Substitutions in an antibody Fv directed at Alba

The target was the DNA/RNA-binding protein Alba: MAAKQKGKGSEEKSSSTENMVFVGKKPTMSYVLACVMQLSQGANEVRVVARGRAISKAVDVVEIVRQRFMPDSVKLGEIKIGTEIIGSGDDQRNVSTIEIELKKV

The starting Fv, numbered sequentially along each chain, was: VH: QVQLVQSGAEVKKPGASVKVSCKAFGYTFTDTFIHWVRQAPGQGLEWVGWIYIADAIINYAQKFQGRVTMTRDTSISTAYMELSRLRSDDTAVYYCARGTTTELAMDIWGQGTMVTVSS VL: DIQMTQSPSSVSASVGDRVTIACRASESIRTSLNWYQQRPGKAPQLLIYAASNLQSGVPSRFSGSGSGTDFTLTINSLQPEDFATYYCQQFNIVGSTFGGGTKLEIK

The predicted pose of the binder on its target:
């Protein structure tokens, strides 16, 4: 979903799908490139989303995009933090969340 | 010894495709970019595109969009560039070059692959 | 796309001379500029990255300077092995552009 871009070849519509990058276990550069490619290919904004231990990595991703790769064409937008409850039954736990917006200038 | 070794010279007719390989030695292939750069006889360097090896994220120069395909096989540390619908002005030496994520520069180059397109 | 203009297109110089080569970007690229040397019949080799950083193994007679739109490669005390073509390169992850090259010839 987050990597869906208008290109020729594979397609998926559709919809005012939010341009989200969910930060997980891939190398940091993979998420940086996902942001950069979407912003370069027509997206006006990208939201970098993470939870738990991935939050520090999400901040790294955002700052690498802003400082190294798109310093004159992208600015920091809204930052939201929160809490999600994950798991079920006896395995429920709270996890911190972050959502960081990168906006095309 | 860090190096990139490319496949041999190719002679092609207009309308055909060519696939050039670039095998990496002596470093961690997956944590890098491979760039492709070409040079027509007597001319300057022209960037074709890059592939980020870890998950095959690609960026092509606009001039080549629609005709170039970059792939890799991490099990043999090899990147590929395929150029389709060849025409005579595609005659060039095609280089692969390593780009690191920390330096953003092409610090190791292959020896080049001459591709000649003639009728 | 960012255009990179190199000047001069060629220069003749003698061993021991100081040579400067200029590169201008069509818009600010901060310090995202690299310099390459290409000897006849050989692949290019990286000399300078990020405008001013000398690549490992490159002689200290090479230096780079500049930021924004105007960049210079300087060779102090030219040596016989320095006769080659020099290219600047803007590298932005979304695209890359080389300058047209500067051929350095022996006088």
């Amino acid at each position: 979903m987050a990597a869906k871009q208008k290109g020729k070849g594979s397609e998926e519509k559709s919809s005012s799908t939010e341009n989200m990058v969910f930060v997980g276990k891939k190398p940091t550069m993979s998420y940086v490139l996902a942001c950069v490619m979407q912003l370069s290919q027509g997206a006006n904004e990208v939201r970098v989303v993470a939870r738990g231990r991935a939050i520090s990595k999400a901040v790294d991703v955002v700052e690498i995009v802003r400082q190294r790769f798109m310093p004159d064409s992208v600015k920091l937008g809204e930052i939201k933090i929160g809490t999600e409850i994950i798991g079920s039954g006896d395995d429920q736990r709270n996890v911190s969340t972050i959502e960081i917006e990168l906006k095309k200038v | 010894q860090v190096q990139l070794v490319q496949s041999g010279a190719e002679v092609k007719k207009p309308g055909a495709s060519v696939k050039v390989s670039c095998k990496a030695f002596g470093y961690t292939f997956t944590d890098t970019f491979i760039h492709w750069v070409r040079q027509a006889p007597g001319q300057g360097l022209e960037w074709v595109g890059w592939i980020y090896i870890a998950d095959a994220i690609i960026n092509y120069a606009q001039k080549f969009q629609g005709r170039v395909t970059m792939t890799r096989d991490t099990s043999i540390s090899t990147a590929y560039m395929e150029l389709s619908r060849l025409r005579s002005d595609d005659t060039a030496v095609y280089y692969c070059a390593r780009g690191t994520t920390t330096e953003l520069a092409m610090d190791i180059w292959g020896q080049g692959t001459m591709v000649t397109v003639s009728s | 796309d960012i255009q990179m203009t190199q000047s001069p297109s060629s220069v003749s110089a003698s061993v021991g001379d100081r040579v400067t080569i200029a590169c201008r970007a069509s818009e600010s690229i901060r310090t995202s500029l690299n310099w390459y040397q290409q000897r006849p019949g050989k692949a290019p080799q990286l000399l300078i990255y990020a405008a001013s950083n000398l690549q490992s193994g490159v002689p200290s007679r090479f230096s780079g300077s500049g930021s924004g739109t105007d960049f210079t490669l300087t060779i102090n005390s030219l040596q016989p092995e320095d006769f080659a073509t020099y290219y600047c390169q803007q590298f932005n992850i979304v695209g890359s552009t080389f300058g047209g090259g500067t051929k350095l010839e022996i006088k």

All structures and binding effects described here were computed rather than measured.

The first variant combined heavy-chain Ile57→His, Ile58→Leu and Leu104→Glu with light-chain Arg30→Ala. It scored far below the starting design, which remained the template for further substitutions. His57 kept Alba's Leu33 but lost Ser30, and Glu104 placed a charge against Alba's Phe69, where leucine had lain. Ala30 gave up both the contact with Alba's Pro71 and the salt bridge to Asp72, plausibly part of the cost.

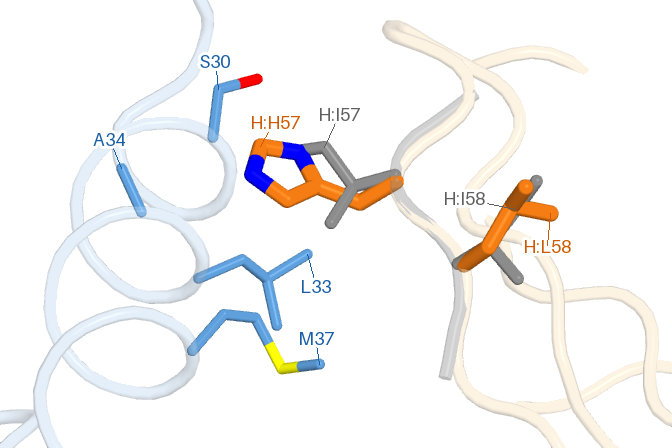
Heavy-chain Ile57→His and Ile58→Leu (old side chains gray, new orange) beside Alba's Ser30, Leu33 and Met37 (blue). The close-ups each come from a single predicted structure, whose polar contacts are dashed; a bond that most other predictions lack is treated as absent in the text.

Heavy-chain Phe33→Val with light-chain Arg30→Ile, Asn92→Thr and Val94→Tyr gave a large predicted loss. The Fv could not be placed reliably, so only the old contacts offered clues. Phe33 had covered Alba's helical Met29 and Leu33, a hydrophobic pair that valine may be too short to span, and isoleucine could not replace the arginine's salt bridge.

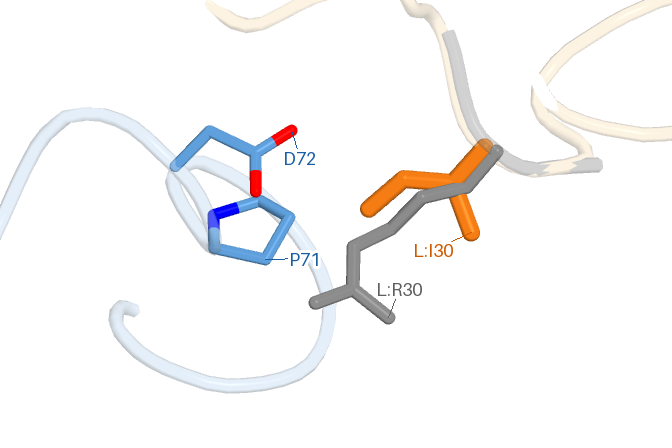
Light-chain Arg30→Ile, overlaid on the template's pose, near Alba's Pro71 and Asp72.

Heavy-chain Tyr52→Phe, Gly99→Ser and Thr102→Asp with light-chain Arg30→Lys scored about level with the template and were not kept. The pose shifted, but Phe52 still lay against Alba's Met29 and Leu33, Asp102 retained the backbone hydrogen bond to Alba's Arg68, and Ser99 stayed clear of the target. Lys30 lost Alba's Pro71 but still paired with Asp72. Preserving the ring and the positive charge probably explained the tolerance.

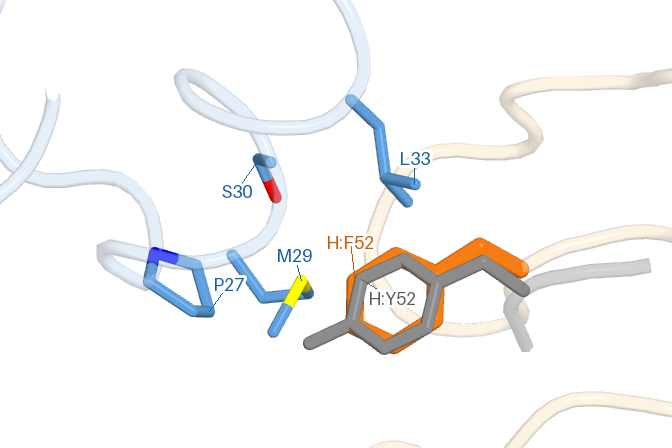
Heavy-chain Tyr52→Phe with Alba's Met29, Ser30 and Leu33.

With heavy-chain Tyr52→Met, Thr101→Tyr and Leu104→Trp plus light-chain Arg30→Val, the modelled interaction became much weaker, and no dependable pose emerged. Thr101 and Leu104 had rested against Alba's Met29 and Phe69 respectively, where large rings may not have fitted. The variant also lacked the Tyr52 ring and the charge facing Alba's Asp72.

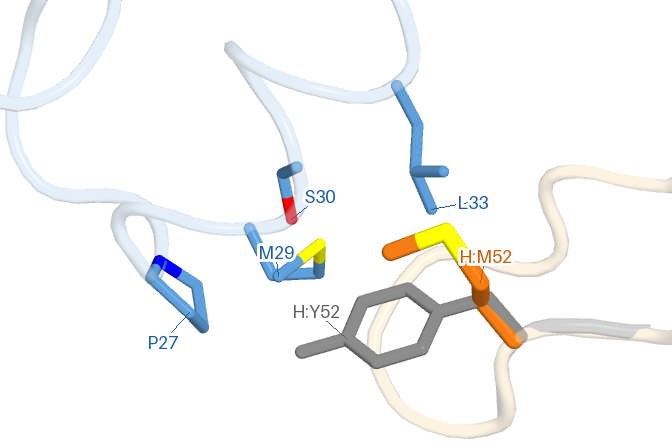
Heavy-chain Tyr52→Met, overlaid on the template's pose, near Alba's Met29 and Leu33.

Heavy-chain Phe33→Ile and Asn59→Asp were predicted to destabilize the complex severely, leaving its geometry uncertain. Asn59 had contacted Alba's Met37, and a carboxylate there might be costly to desolvate. Removing the flat ring from Alba's Met29 and Leu33 was an equally plausible cause.

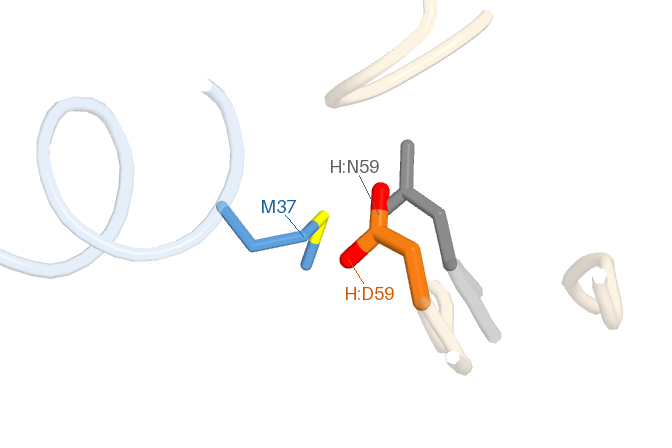
Heavy-chain Asn59→Asp beside Alba's Met37.

A variant carrying heavy-chain Trp50→Leu and Tyr52→Leu with light-chain Arg30→Lys and Ile93→Phe scored far below the template and had no trustworthy placement. The two heavy-chain aromatics had together covered Alba's Met29, Leu33 and Met37, which lie on successive helical turns, and leucines would offer that stripe less surface. Phe93 may also have crowded the space among Alba's Leu33, Val36 and Phe69.

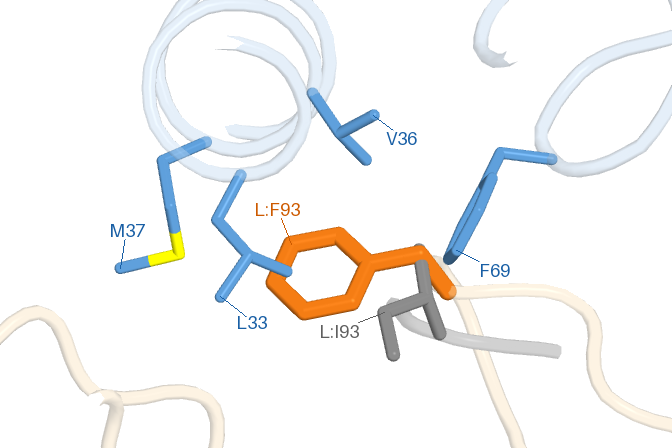
Light-chain Ile93→Phe with Alba's Leu33, Val36 and Phe69.

Heavy-chain Phe33→Ile, Trp50→Ile and Asp55→Thr with light-chain Ile93→Trp were predicted to diminish binding greatly. The new contacts could not be established. Again two rings had been taken from the helix face while bulk was added on the light chain, and the hydrogen bond from Asp55 to Alba's Ser30 was also put at risk.

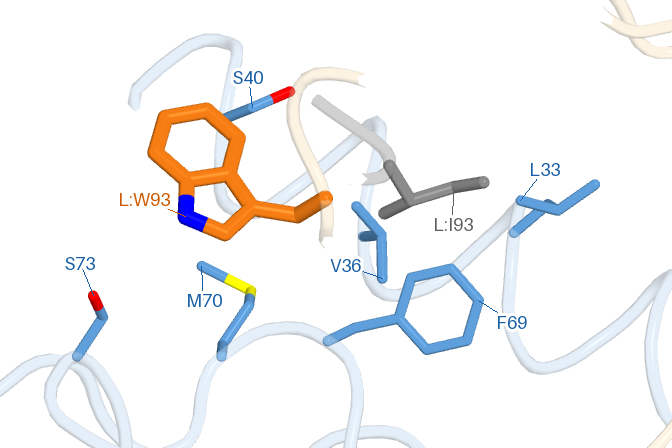
Light-chain Ile93→Trp with Alba's Leu33, Val36, Ser40 and Phe69.

Heavy-chain Ile57→Arg, Thr101→Val, Leu104→Asp and Ala105→His produced a predicted gain, and this variant became the template. Asp104 traded contact with Alba's Phe69 for a salt bridge to Arg68, an attractive explanation, although it was not tested alone. Arg57 lay along Alba's Leu33 and Ala34 instead of Ser30 and Leu33, presumably using its aliphatic stem. Val101 kept threonine's contacts, and His105 made no lasting ones. On the light chain, Ile93 lost Alba's Leu33 and Val36, while Val94 gained Alba's Met37 and Arg30 added packing against Alba's Asp72.

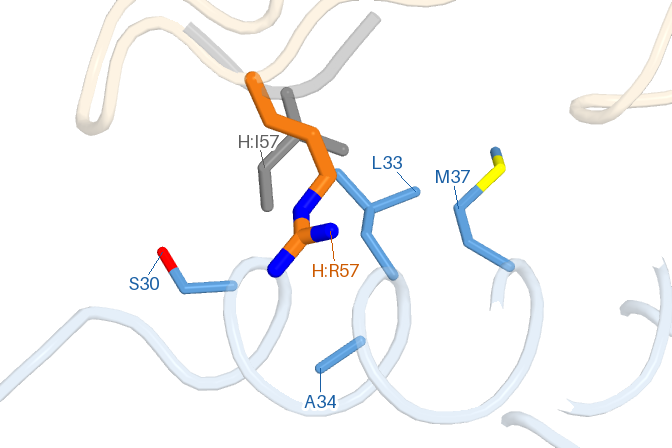
Heavy-chain Ile57→Arg with Alba's Ser30, Leu33 and Ala34.

Heavy-chain Arg57→Trp, Val101→Glu and Thr102→Glu with light-chain Ile93→Tyr made the modelled interaction far weaker, with no credible pose. Val101 had lain against Alba's Met29, probably a poor neighbor for a carboxylate. The larger rings of Trp57 and Tyr93 may also have been hard to accommodate against the helices.

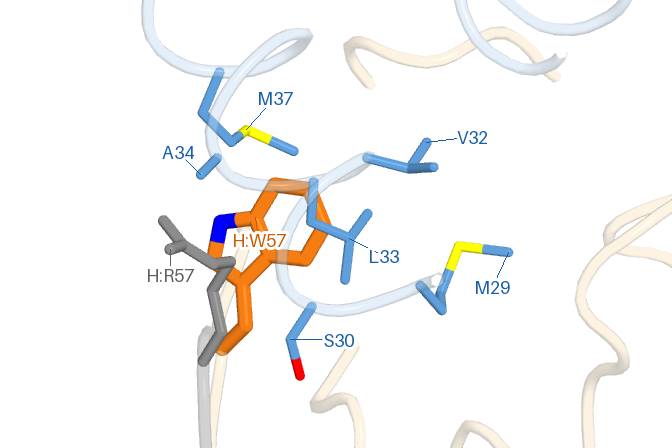
Heavy-chain Arg57→Trp, overlaid on the template's pose, near Alba's Leu33 and Ala34.

Heavy-chain Trp50→Met, Val101→Glu and Glu103→Trp with light-chain Val94→Ile brought a large predicted loss and an unresolved binding mode. This variant repeated the charge beside Alba's Met29 and removed the broad indole from Leu33 and Met37. Any effect of enlarging Val94, which had met Alba's Met37 and Ser40, could not be separated out.

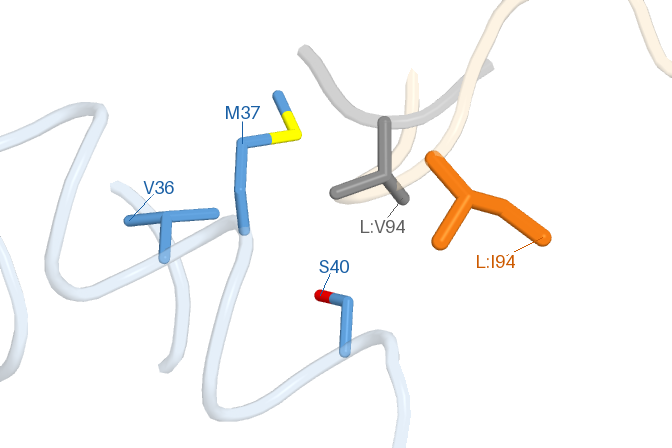
Light-chain Val94→Ile, overlaid on the template's pose, near Alba's Val36, Met37 and Ser40.

Heavy-chain Ile58→Thr, Gly99→Gln and Thr102→Asp with light-chain Ile29→Val were predicted to stabilize the complex and were carried forward. Gln99 and Asp102 only grazed Alba's Arg68, and the other two made no persistent target contact. Heavy-chain Glu103 gained a backbone hydrogen bond to that arginine, while light-chain Arg30 lost its extra packing against Alba's Asp72. The benefit may have come indirectly through the shape of CDR-H3, since the substituted residues' own contacts explained little.

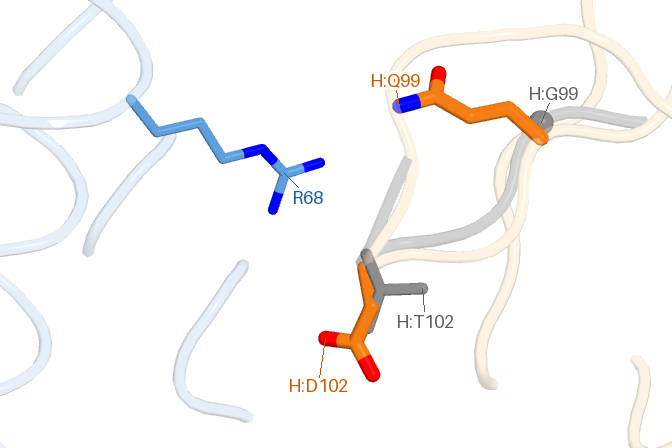
Heavy-chain Thr102→Asp and Gly99→Gln around Alba's Arg68.

With heavy-chain Ala54→Ser, Asp55→Arg, Arg57→Lys and Asp102→Ile, the Fv scored far below the new template and could not be positioned with confidence. Replacing the short Asp55 with a long cation probably disrupted its hydrogen bond to Alba's Ser30. Ile102 also removed a negative charge near Alba's Arg68.

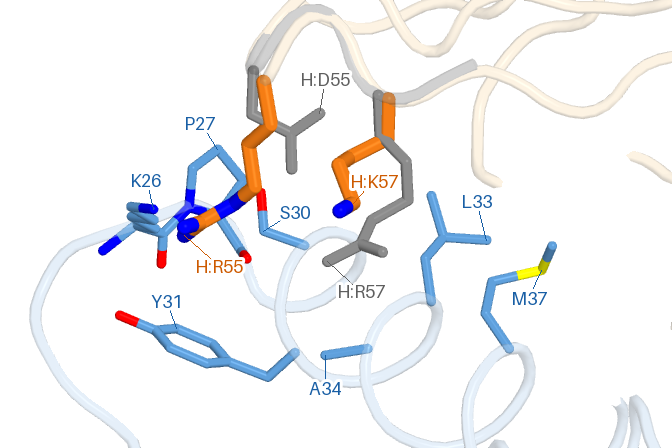
Heavy-chain Arg57→Lys and Asp55→Arg, overlaid on the template's pose, near Alba's Lys26, Ser30 and Leu33.

Heavy-chain Tyr52→Phe, Asp55→Leu, Arg57→Ile and Asp104→Phe were predicted to diminish binding sharply, and the pose was unreliable. Phe52 and Ile57 had each been accommodated earlier, so suspicion fell on the loss of the aspartates. Hydrophobic side chains could supply neither the hydrogen bond to Alba's Ser30 nor the salt bridge to Arg68.

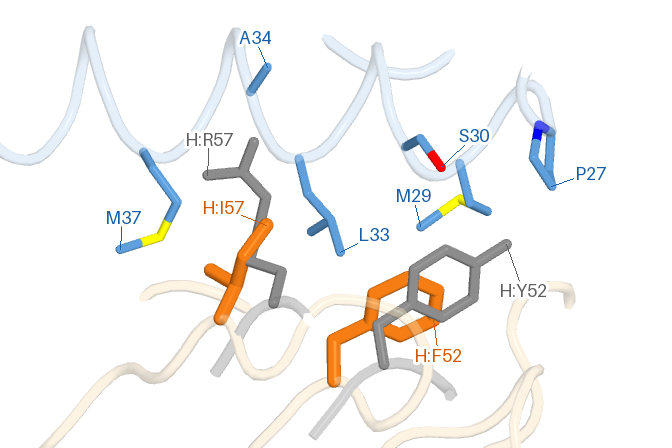
Heavy-chain Tyr52→Phe and Arg57→Ile with Alba's Met29, Ser30, Leu33 and Ala34.

Heavy-chain Glu103→Gly with light-chain Gly95→Val made the modelled interaction stronger, and both entered the template. The contacts did not show why: Gly103 kept the backbone hydrogen bond to Alba's Arg68, and Val95 did not steadily engage the target. Glycine might have eased the loop's conformation, or valine might have firmed up CDR-L3.

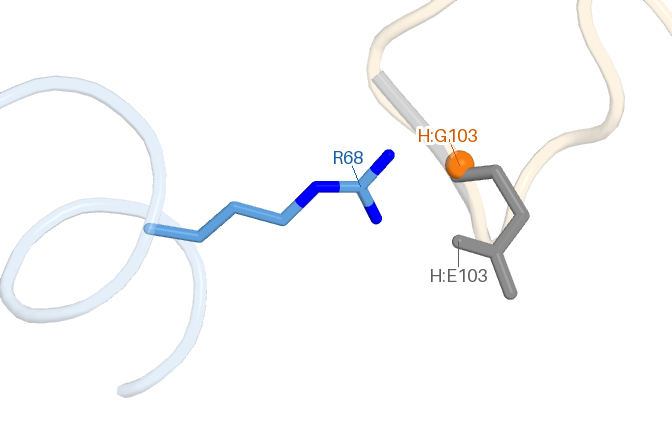
Heavy-chain Glu103→Gly beside Alba's Arg68.

Heavy-chain Tyr52→Leu, Thr100→Arg and Val101→Asp with light-chain Arg30→Thr gave a large predicted loss, without a well-defined complex. The variant removed the ring spanning Alba's Met29, Ser30 and Leu33, along with the cation paired with Asp72. Arg100 may additionally have repelled Alba's nearby Arg68.

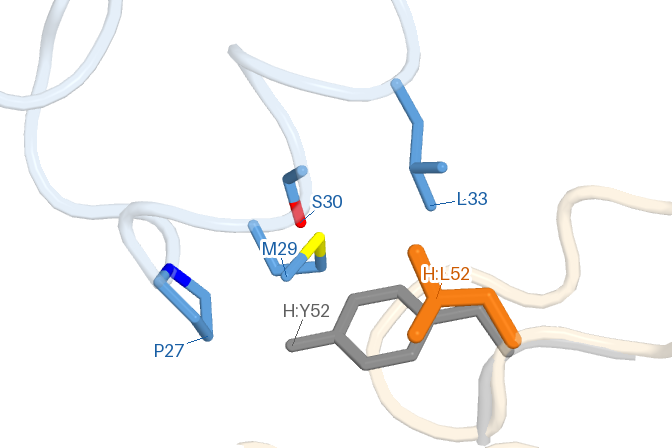
Heavy-chain Tyr52→Leu, overlaid on the template's pose, near Alba's Met29, Ser30 and Leu33.

Heavy-chain Gly103→Glu and light-chain Arg30→Tyr were predicted to destabilize the complex greatly. The restored glutamate kept the backbone bond to Alba's Arg68. Tyr30 touched and hydrogen-bonded to Alba's Asp72, but the salt bridge and the Pro71 contact were gone. Because Glu103 had served in earlier templates, the neutral tyrosine seemed the likelier main cause, although the reversion may have contributed.

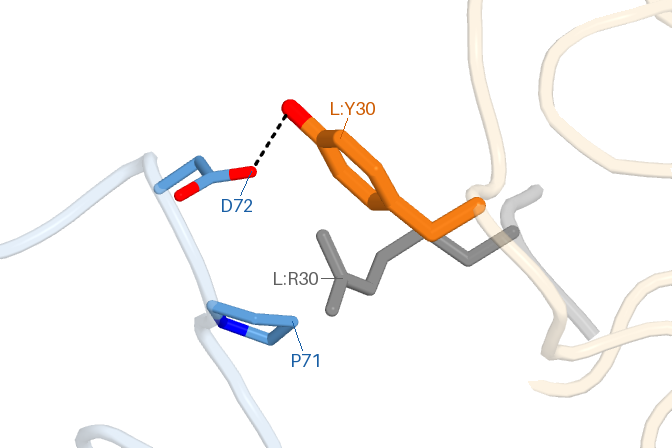
Light-chain Arg30→Tyr with Alba's Pro71 and Asp72.

Heavy-chain Gln99→Tyr and Asp102→Leu scored far below the template. Both positions still only brushed Alba's Arg68, but heavy-chain Gly103 lost its backbone bond to it, and heavy-chain Tyr52 lost Alba's Ser30. New packing, by heavy-chain Val101 against Alba's Met29 and light-chain Ile93 against Alba's Met29 and Val36, did not compensate. This suggested that polar surroundings for the arginine mattered more than extra hydrophobic contact.

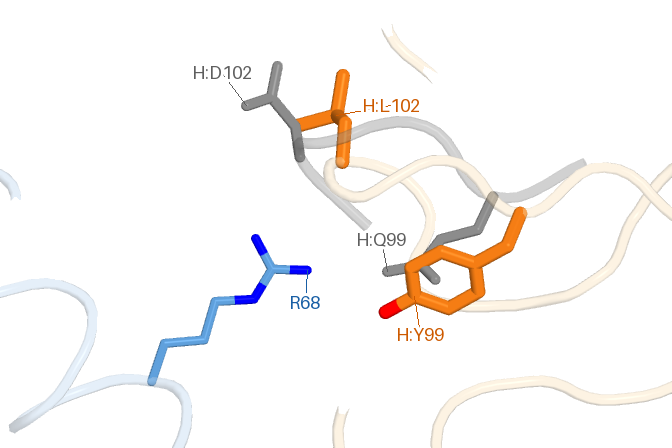
Heavy-chain Gln99→Tyr and Asp102→Leu around Alba's Arg68.

Heavy-chain Tyr52→Val, Arg57→Asn and Val101→Thr with light-chain Arg30→Asp left the modelled interaction much weaker and the pose undetermined. The shorter Val52 and Asn57 probably covered less of the helix around Alba's Leu33, while Asp30 would have faced a like charge in Alba's Asp72.

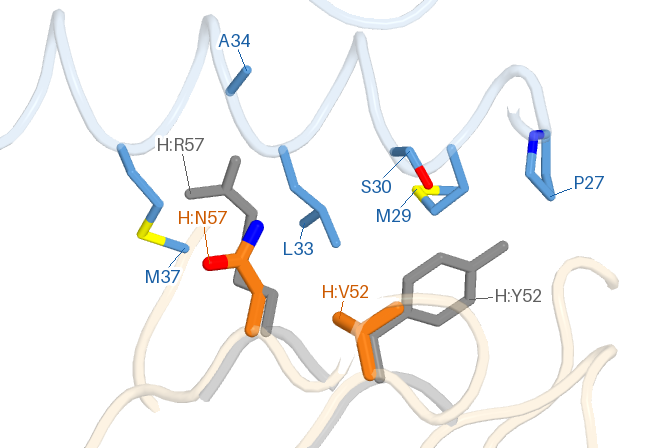
Heavy-chain Tyr52→Val and Arg57→Asn, overlaid on the template's pose, near Alba's Met29, Leu33 and Ala34.

The best design was the template formed by adding heavy-chain Glu103→Gly and light-chain Gly95→Val. It also carried heavy-chain Ile57→Arg, Ile58→Thr, Gly99→Gln, Thr101→Val, Thr102→Asp, Leu104→Asp and Ala105→His, and light-chain Ile29→Val. It scored far above the start, with a confidently predicted interface.

Its sequence was: VH: QVQLVQSGAEVKKPGASVKVSCKAFGYTFTDTFIHWVRQAPGQGLEWVGWIYIADARTNYAQKFQGRVTMTRDTSISTAYMELSRLRSDDTAVYYCARQTVDGDHMDIWGQGTMVTVSS VL: DIQMTQSPSSVSASVGDRVTIACRASESVRTSLNWYQQRPGKAPQLLIYAASNLQSGVPSRFSGSGSGTDFTLTINSLQPEDFATYYCQQFNIVVSTFGGGTKLEIK

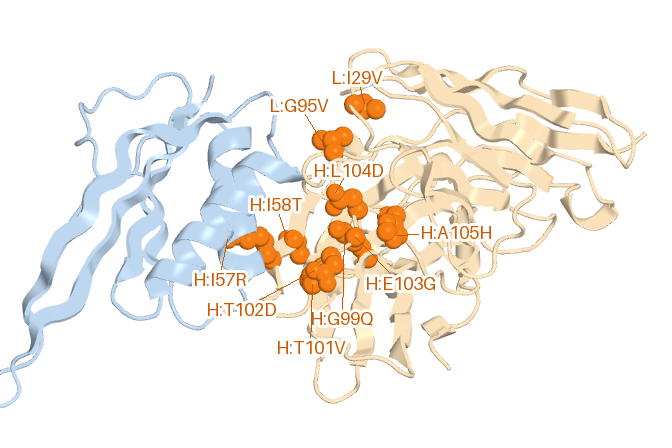
The final complex, with Alba pale blue, the Fv pale orange and side chains that differ from the start as orange spheres.

Against Alba's hydrophobic stripe of Met29, Leu33 and Met37, the predictions favored aromatic rings at heavy-chain positions 33, 50 and 52. These were flanked by heavy-chain Asp55, hydrogen-bonded to Alba's Ser30, and by a long side chain at heavy-chain 57 and a neutral Asn59. Around Alba's Arg68 they favored an acidic heavy-chain loop, with Asp104 forming the salt bridge, Val101 and Gly103 supplying backbone hydrogen bonds, and polar residues at 99 and 102. On the light chain they favored a positive charge at position 30 for Alba's Asp72, and modest aliphatic residues at 93 and 94 against Alba's Phe69 and Ser40.

The predictions disfavored variants that replaced those rings with aliphatic side chains, removed heavy-chain Asp55 or Asp104, or put an acid at heavy-chain 101. The same held for losing the positive charge at light-chain 30 or placing an aromatic at light-chain 93. Because every variant carried several substitutions, each of these preferences remained an inference from combinations.